Student: The site we want to cover on small ribosomal subunit protein bS18 mixes two kinds of chemistry. Oily side chains lie along a helix and the tail after it, with arginines and lysines close by. A binder has to bury the oily part without leaving those positive charges unanswered. These are the two chains.

Target, bS18: MTNQNQSQTQTTQTVEKVSSRQKKKKRVCSFCVERIYDIDYKDVNRLKKFLTERGKIMPRRTTGNCARHQRQLTRAIKRARILALLPFIVE

Starting binder, 88 residues: QSEVERLWDEFEKYARKAAKSSDKGKKIILAELESLYEEVAAMAEDAERRAGDDEELKEMLEDYYELLMMMAFVIDYMEEALEAAEHQ

A model of the two together, with the target as the first chain:
């Protein structure tokens, strides 16, 4: 149970700056929270959650991932895309 | 966008083009992929010499090696399948 009211009401200007930063930091890296050290490219359902409706990889600002996991996520998605193409490359 | 990410995008573009191409077109794309593989390998080797013991540069090199591994896998896959198709 987080008490935000007292520290954030003390200075409006500080609250606005802190609130803007905290909104960005409120999206914590879910992979770190779950203690996932290496992202599995075969976990397609998890990877799909980080794609836009057009299939583009969501930027770090949107995902909240740490830099390390965002790099791994990007690689996992690109690997999965290539592997999904394999049946059609020779057919 | 980093250089490795741009090279991943180029690799993916060739793979998608191959999926839409005839067998003859696929052979041309395979040759292009092999040339790209050699270019990426040279870039990774040059970056490795420059990196020394820098941990951040070592992480970027891991990205290069993952790209090379996937490219080699796709190249081998295409070579085997195209060769089999030519004999039957």

How does the starting binder meet that site?

Tutor: With three helices. On helix 1, the binder's Trp8 lies against the target's Lys78, Phe11 against Ile82, and Ala19 against Phe88 and Ile89. On helix 2, Lys26 hydrogen-bonds to the backbone of Ile89. On helix 3, Asp63 and Glu66 pair with target arginines, while Met70, Phe73 and Tyr77 cover oily residues. Keep in mind that both the structures and the outcomes here are computed, with each predicted interface being scored; nothing is measured, and whether any design really binds is unknown.

Student: The first mutant puts histidine in place of Phe11, histidine in place of Ala19 and glycine in place of Met70. How does it fare?

Tutor: It scores below the running best, which is still the starting design. Phe11, Ala19 and Met70 all touch oily target residues, Met70 reaching Ile82 and Leu83. The prediction finds no trustworthy placement for the mutant, so there are no new contacts to compare. Losing nonpolar cover is a likely reason, but the three substitutions can't be separated.

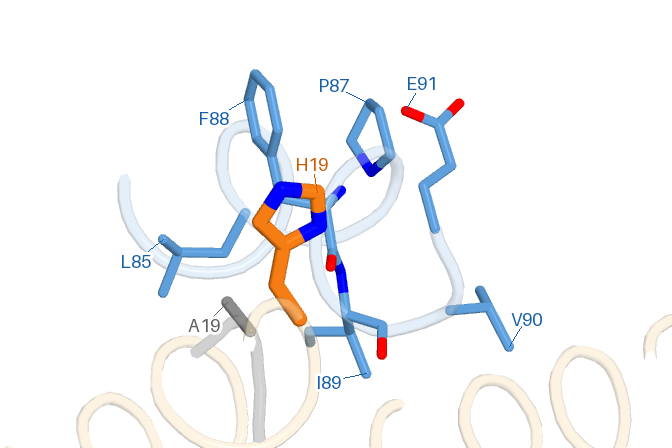
Histidine (orange) in place of the binder's Ala19 (gray), laid onto the earlier design's pose near the target's Phe88, Ile89 and Val90 (blue). Only one of the repeated predictions is pictured each time, with dashes for its possible hydrogen bonds; the text goes by what most predictions agree on, which may be fewer bonds.

Student: Next, aspartate in place of Glu5 and methionine in place of Arg16, both on helix 1?

Tutor: Predicted binding is about the same, so neither is kept. Glu5 hardly reaches the target's Lys78, whereas Asp5 forms a salt bridge with it. Arg16 lies against Leu85 but sits near Arg81, a like charge; Met16 keeps the Leu85 contact. Removing that repulsion brings no visible benefit, perhaps because it was weak to begin with.

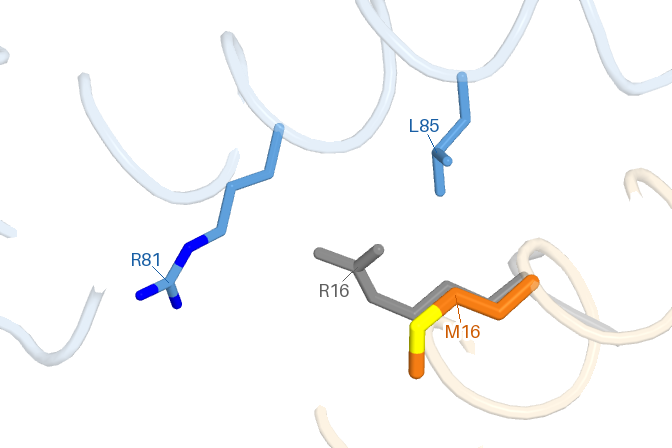
Methionine in place of the binder's Arg16, with the target's Arg81 and Leu85.

Student: What if aspartate in place of Glu5 comes instead with phenylalanine in place of Glu66, on helix 3?

Tutor: Predicted binding is stronger, and both substitutions carry forward. Asp5 again pairs with Lys78. Glu66 had a salt bridge with Arg79 and touched Arg75; Phe66 lies against both. Some contacts of Glu12 and Met70 disappear. Probably the nonpolar ring covers the long arginine side chains well enough to repay the lost charge pair, though the two changes arrive together.

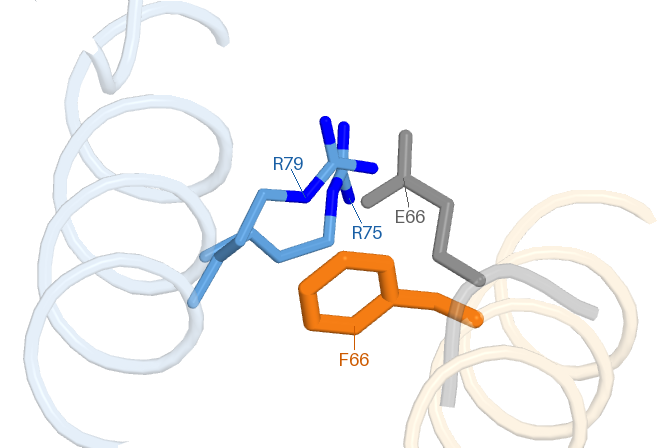
Phenylalanine in place of the binder's Glu66, with the target's Arg75 and Arg79.

Student: Now a single substitution in the running best: valine in place of Tyr77, near the end of helix 3.

Tutor: This mutant scores far above the running best and replaces it. Tyr77 hydrogen-bonds to the backbone of Leu86 and packs against Leu86 and Val90; Val77 touches only Val90. Elsewhere, Lys26 gains hydrogen bonds to the backbone of Phe88 and Glu91, while Ala18 and Ala19 lose Ile89. The contacts hardly explain so large a gain. A smaller, wholly nonpolar side chain may simply suit this oily patch better.

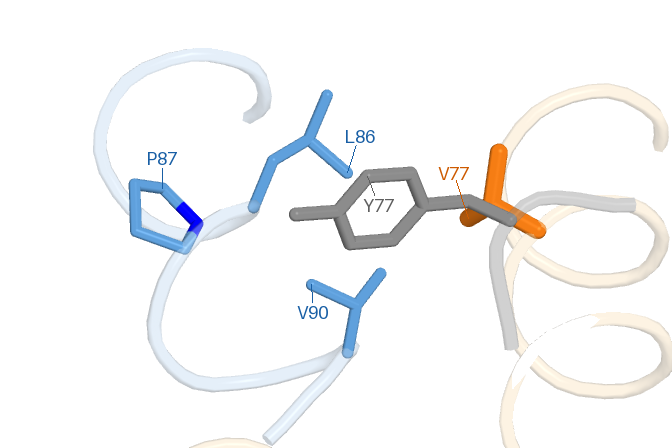
Valine in place of the binder's Tyr77, with the target's Leu86 and Val90.

Student: Then glutamate in place of Asp63 and tyrosine in place of Phe66?

Tutor: Predicted binding is weaker, and the running best stands. Asp63 has a salt bridge with Arg71; Glu63 only grazes Arg75. Phe66 covers Arg75 and Lys78, but Tyr66 keeps just Arg75. The lost charge pair is a plausible cause, though either substitution could be to blame.

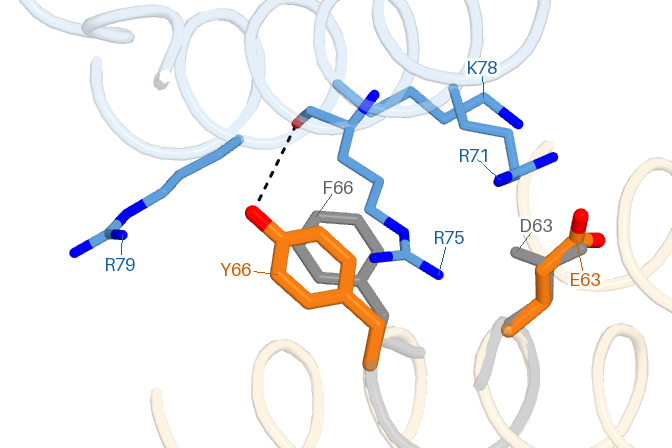
Tyrosine in place of the binder's Phe66 and glutamate in place of Asp63, with the target's Arg71, Arg75, Lys78 and Arg79.

Student: How about leucine in place of Lys26 and histidine in place of Asp63?

Tutor: Far weaker predicted binding, so both are dropped. Lys26 hydrogen-bonds to the backbone of Phe88, Ile89 and Glu91, and Asp63 pairs with Arg71. No reliable pose emerges for the mutant. Leucine cannot make those hydrogen bonds and histidine lacks aspartate's negative charge, so both losses may count.

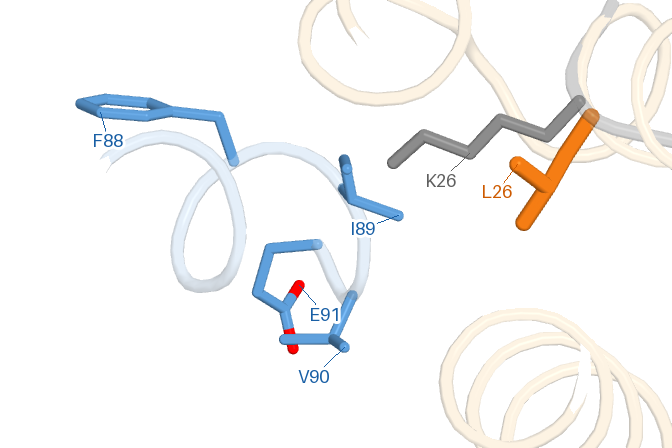
Leucine in place of the binder's Lys26, laid onto the earlier design's pose near the target's Phe88, Ile89 and Glu91.

Student: And lysine in place of Ala19, methionine in place of Glu62 and tyrosine in place of Phe66?

Tutor: This one also scores far below the running best. Ala19 packs against Phe88, Glu62 holds Arg71 in a salt bridge, and Phe66 covers Arg75 and Lys78. Again the mutant has no dependable pose. It gains a positive charge and loses a negative one facing a basic target, which is probably unfavorable, but the shares can't be divided.

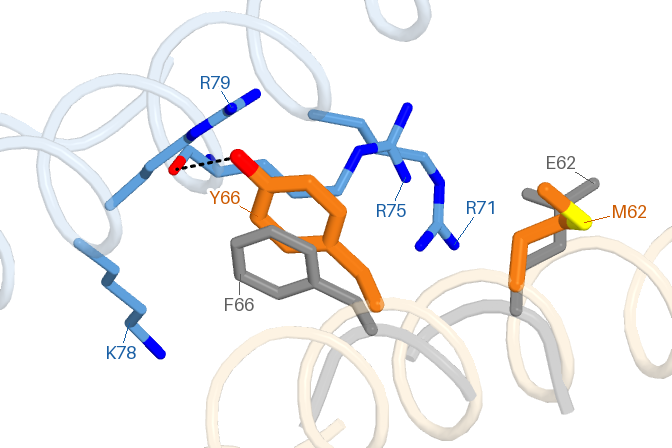
Tyrosine in place of the binder's Phe66 and methionine in place of Glu62, with the target's Arg71, Arg75, Lys78 and Arg79.

Student: Glutamine in place of Phe66 and tryptophan in place of Met70?

Tutor: Weaker again in prediction; neither is kept. Gln66 scarcely reaches Arg79 and loses the packing on Arg75 and Lys78. Trp70 keeps Arg79 and Ile82 and adds Tyr41. So the larger ring finds more to touch, yet the mutant loses. Glutamine's poor cover of the basic side chains is the likelier weakness, though not an isolated one.

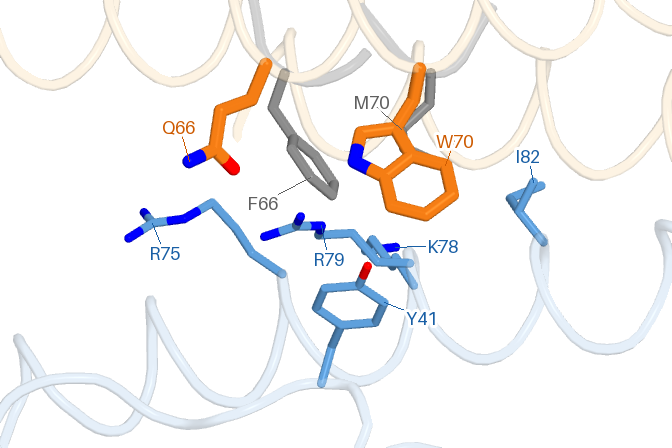
Tryptophan in place of the binder's Met70 and glutamine in place of Phe66, with the target's Tyr41, Arg75, Lys78, Arg79 and Ile82.

Student: Glutamate in place of Met69 and valine in place of Ala81, both on helix 3?

Tutor: Here the mutant scores above the running best, and both substitutions stay. Met69 hardly meets Arg79, while Glu69 forms a salt bridge with it. Val81 packs on Val90, as Ala81 did. Lys26 now bonds only to the backbone of Ile89, and Val77 shifts from Val90 to Leu86. The new charge pair offers a sensible reason, but valine may contribute too.

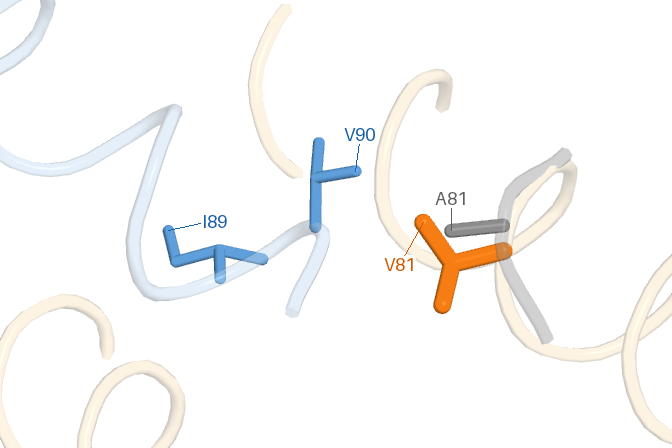
Valine in place of the binder's Ala81, with the target's Ile89 and Val90.

Student: What does glutamate in place of Asp63 do by itself?

Tutor: Predicted binding is weaker, and this time the substitution stands alone. Asp63 pairs with Arg71; Glu63 pairs with Arg75 instead. Nearby, Glu59 gains a salt bridge with Arg71 as Glu62 loses its own. The charge is unchanged, so the extra length probably disturbs this acidic cluster.

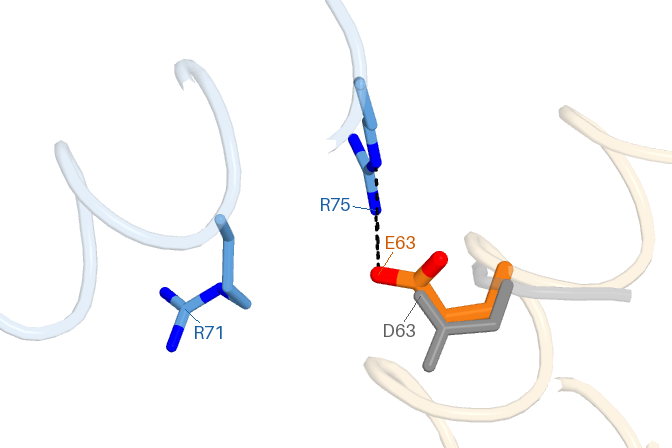
Glutamate in place of the binder's Asp63, with the target's Arg71 and Arg75.

Student: Serine in place of Trp8, plus aspartate in place of Glu38?

Tutor: The mutant falls below the running best. Trp8 packs on Lys78 and Ile82; Ser8 keeps only a hydrogen bond to Lys78. Position 38, on helix 2, has no steady target contact either way. Loss of the large aromatic surface is the likely cause, even though Glu12 gains a salt bridge with Arg81.

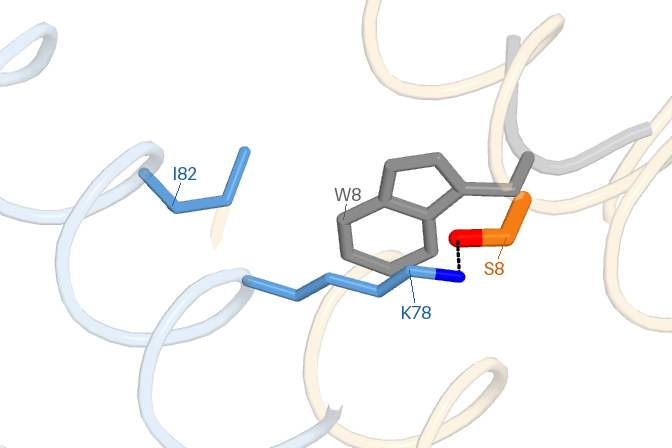
Serine in place of the binder's Trp8, with the target's Lys78 and Ile82.

Student: Tyrosine in place of Phe66 again, now with isoleucine in place of Met78?

Tutor: Predicted binding is far weaker. Phe66 now covers Arg75, Lys78 and Arg79. Tyr66 packs on Arg75 alone and hydrogen-bonds to its backbone. Position 78 just grazes Ile89 before and after, so suspicion falls on tyrosine, whose polar hydroxyl may suit this spot poorly.

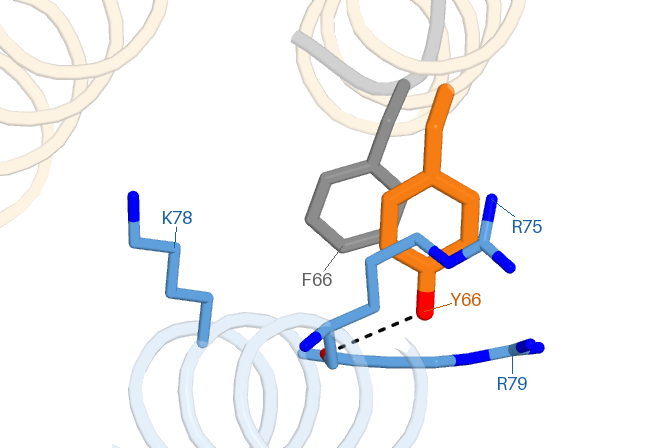
Tyrosine in place of the binder's Phe66, with the target's Arg75, Lys78 and Arg79.

Student: Leucine in place of Arg16 and glutamate in place of Lys26?

Tutor: It scores far below the running best. Leu16 retains only a faint touch on Leu85. Glu26 has no steady contact, where Lys26 packed on Ile89 and bonded to its backbone. Losing that anchor is the likelier harm, but the pair is not separated.

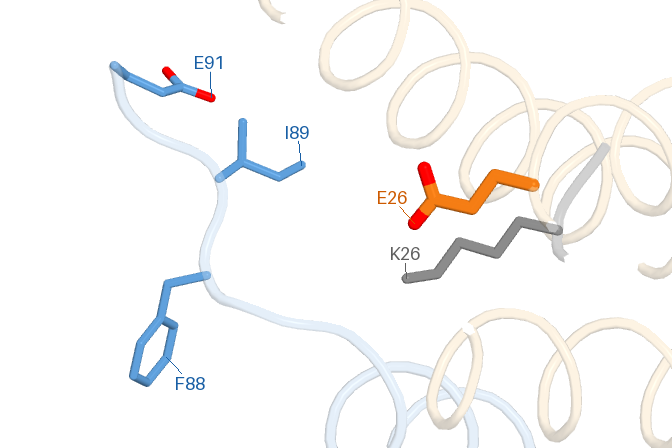
Glutamate in place of the binder's Lys26, with the target's Phe88, Ile89 and Glu91.

Student: Alanine in place of Lys13, leucine in place of Glu59 and leucine in place of Phe73?

Tutor: Stronger predicted binding, and all three are carried forward. Position 13 meets nothing on the target before or after. Leu59 keeps what Glu59 had, packing on Arg71 and a hydrogen bond from its own backbone to that arginine. Leu73 holds Leu86 but gives up Leu83. These contacts don't explain the gain, and no single substitution can claim it.

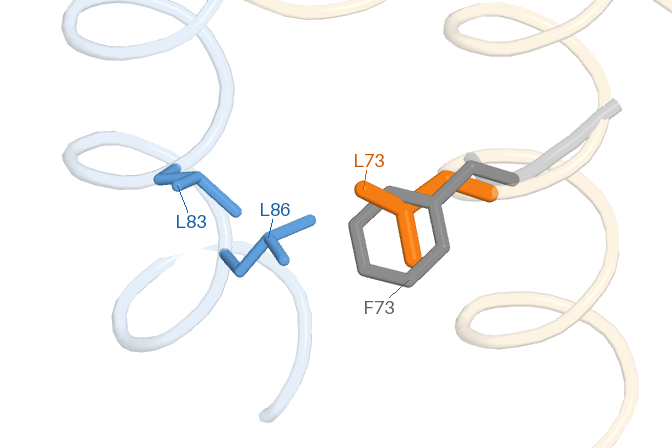
Leucine in place of the binder's Phe73, with the target's Leu83 and Leu86.

Student: Serine in place of Trp8 once more, with aspartate in place of both Lys24 and Met60?

Tutor: Predicted binding is weaker. Ser8 again swaps packing on Lys78 and Ile82 for a hydrogen bond to Lys78. Positions 24 and 60 have no steady contact in either design. New salt bridges from Glu12 to Arg81 and Asp63 to Arg75 apparently don't make up for the missing ring.

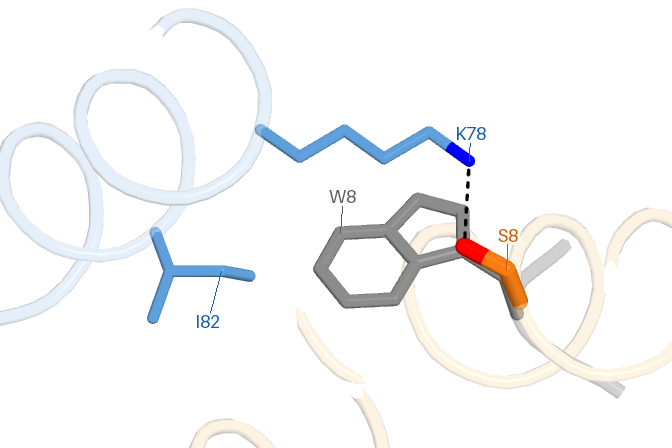
Serine in place of the binder's Trp8, in the mutant that also changes Lys24 and Met60, with the target's Lys78 and Ile82.

Student: Glutamine in place of Tyr65, on helix 3?

Tutor: No real change in the score, so the running best keeps its tyrosine. Neither side chain has a steady contact with the target, which fits the flat result.

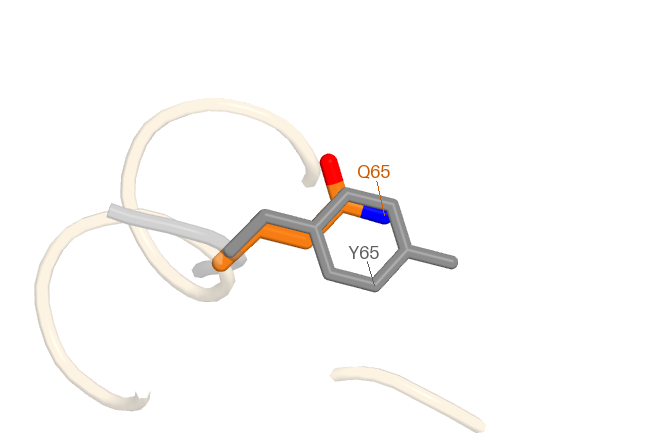
Glutamine in place of the binder's Tyr65, with no target residue close enough to be drawn.

Student: Serine in place of Trp8 with only aspartate in place of Met60?

Tutor: This mutant, too, scores below the running best. Ser8 makes the same trade as before, and Asp60 merely grazes Arg71. Glu62 loses its salt bridge with Arg71, and Met70 loses Ile82. The missing aromatic cover remains the likeliest reason.

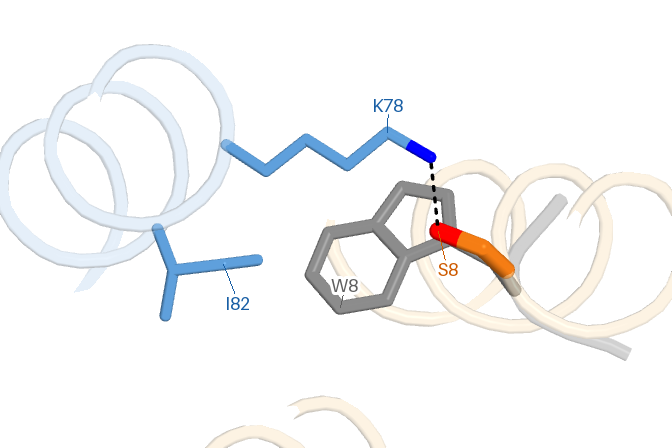
Serine in place of the binder's Trp8, in the mutant that also changes Met60, with the target's Lys78 and Ile82.

Student: Glutamate back in place of Leu59, and aspartate in place of Phe66?

Tutor: Far weaker in prediction. Glu59 makes the same contacts with Arg71 as Leu59. Asp66 gains a salt bridge with Arg79 and still touches Arg75, but loses Lys78. One charge pair probably can't replace the ring's broad cover, though Glu59 may share the blame.

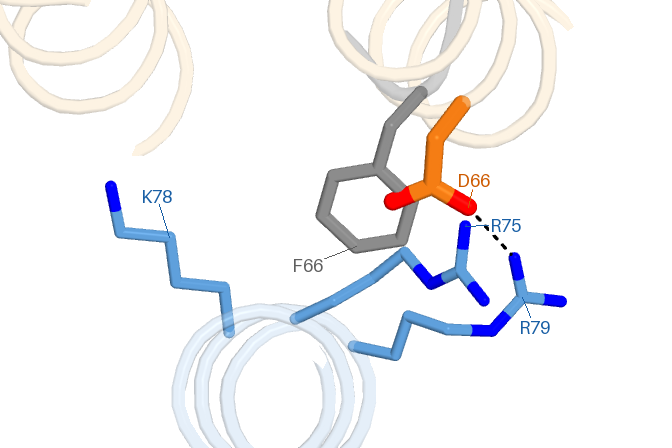
Aspartate in place of the binder's Phe66, with the target's Arg75, Lys78 and Arg79.

Student: And lysine in place of Arg16 alone?

Tutor: Predicted binding is about the same, and the substitution is not adopted. Both side chains pack on Leu85. One positive residue replaces another, so little change is unsurprising.

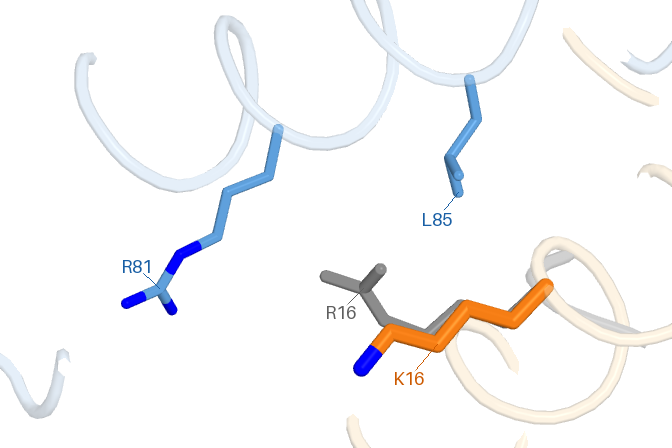
Lysine in place of the binder's Arg16, with the target's Arg81 and Leu85.

Student: Which design is best overall, then?

Tutor: The one holding Asp5, Ala13, Leu59, Phe66, Glu69, Leu73, Val77 and Val81. Its predicted binding is far stronger than the starting design's.

Final binder: QSEVDRLWDEFEAYARKAAKSSDKGKKIILAELESLYEEVAAMAEDAERRAGDDEELKLMLEDYYFLLEMMALVIDVMEEVLEAAEHQ

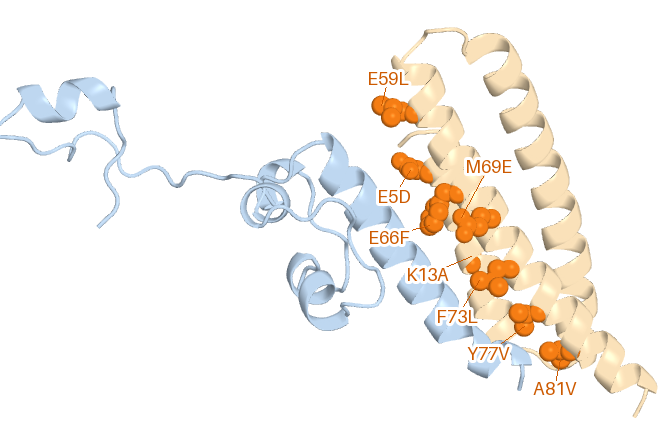
The whole final complex, with the target in pale blue, the binder in pale orange and the side chains that differ from the start as orange spheres.

Student: So what does this target want from a binder?

Tutor: The predictions favor nonpolar cover laid over the basic side chains, with acids placed precisely around it. At position 66, phenylalanine does best over Arg75, Lys78 and Arg79; tyrosine, glutamine and aspartate all appear in losing mutants, though always with companions. Position 8 wants tryptophan: serine loses three times, each time beside changes that have little or no target contact.

For charge, position 63 wants aspartate facing Arg71, and glutamate alone is worse there. Glu62 and Glu69 look useful against Arg71 and Arg79, with less certainty. Lys26 seems to anchor the tail through the backbone of Ile89; leucine and glutamate there both belong to far weaker mutants.

Against the oily end, position 77 clearly prefers valine to tyrosine. Leucine at 73 and valine at 81 fit the same pattern, but each came in a group. Small Ala19, along with Phe11 and Met70, is best left alone on present evidence. Position 16 accepts arginine or lysine, and probably methionine, while 65 tolerates glutamine. Above all, avoid trading broad nonpolar cover for a lone polar contact, and don't assume that more contacts mean a better prediction.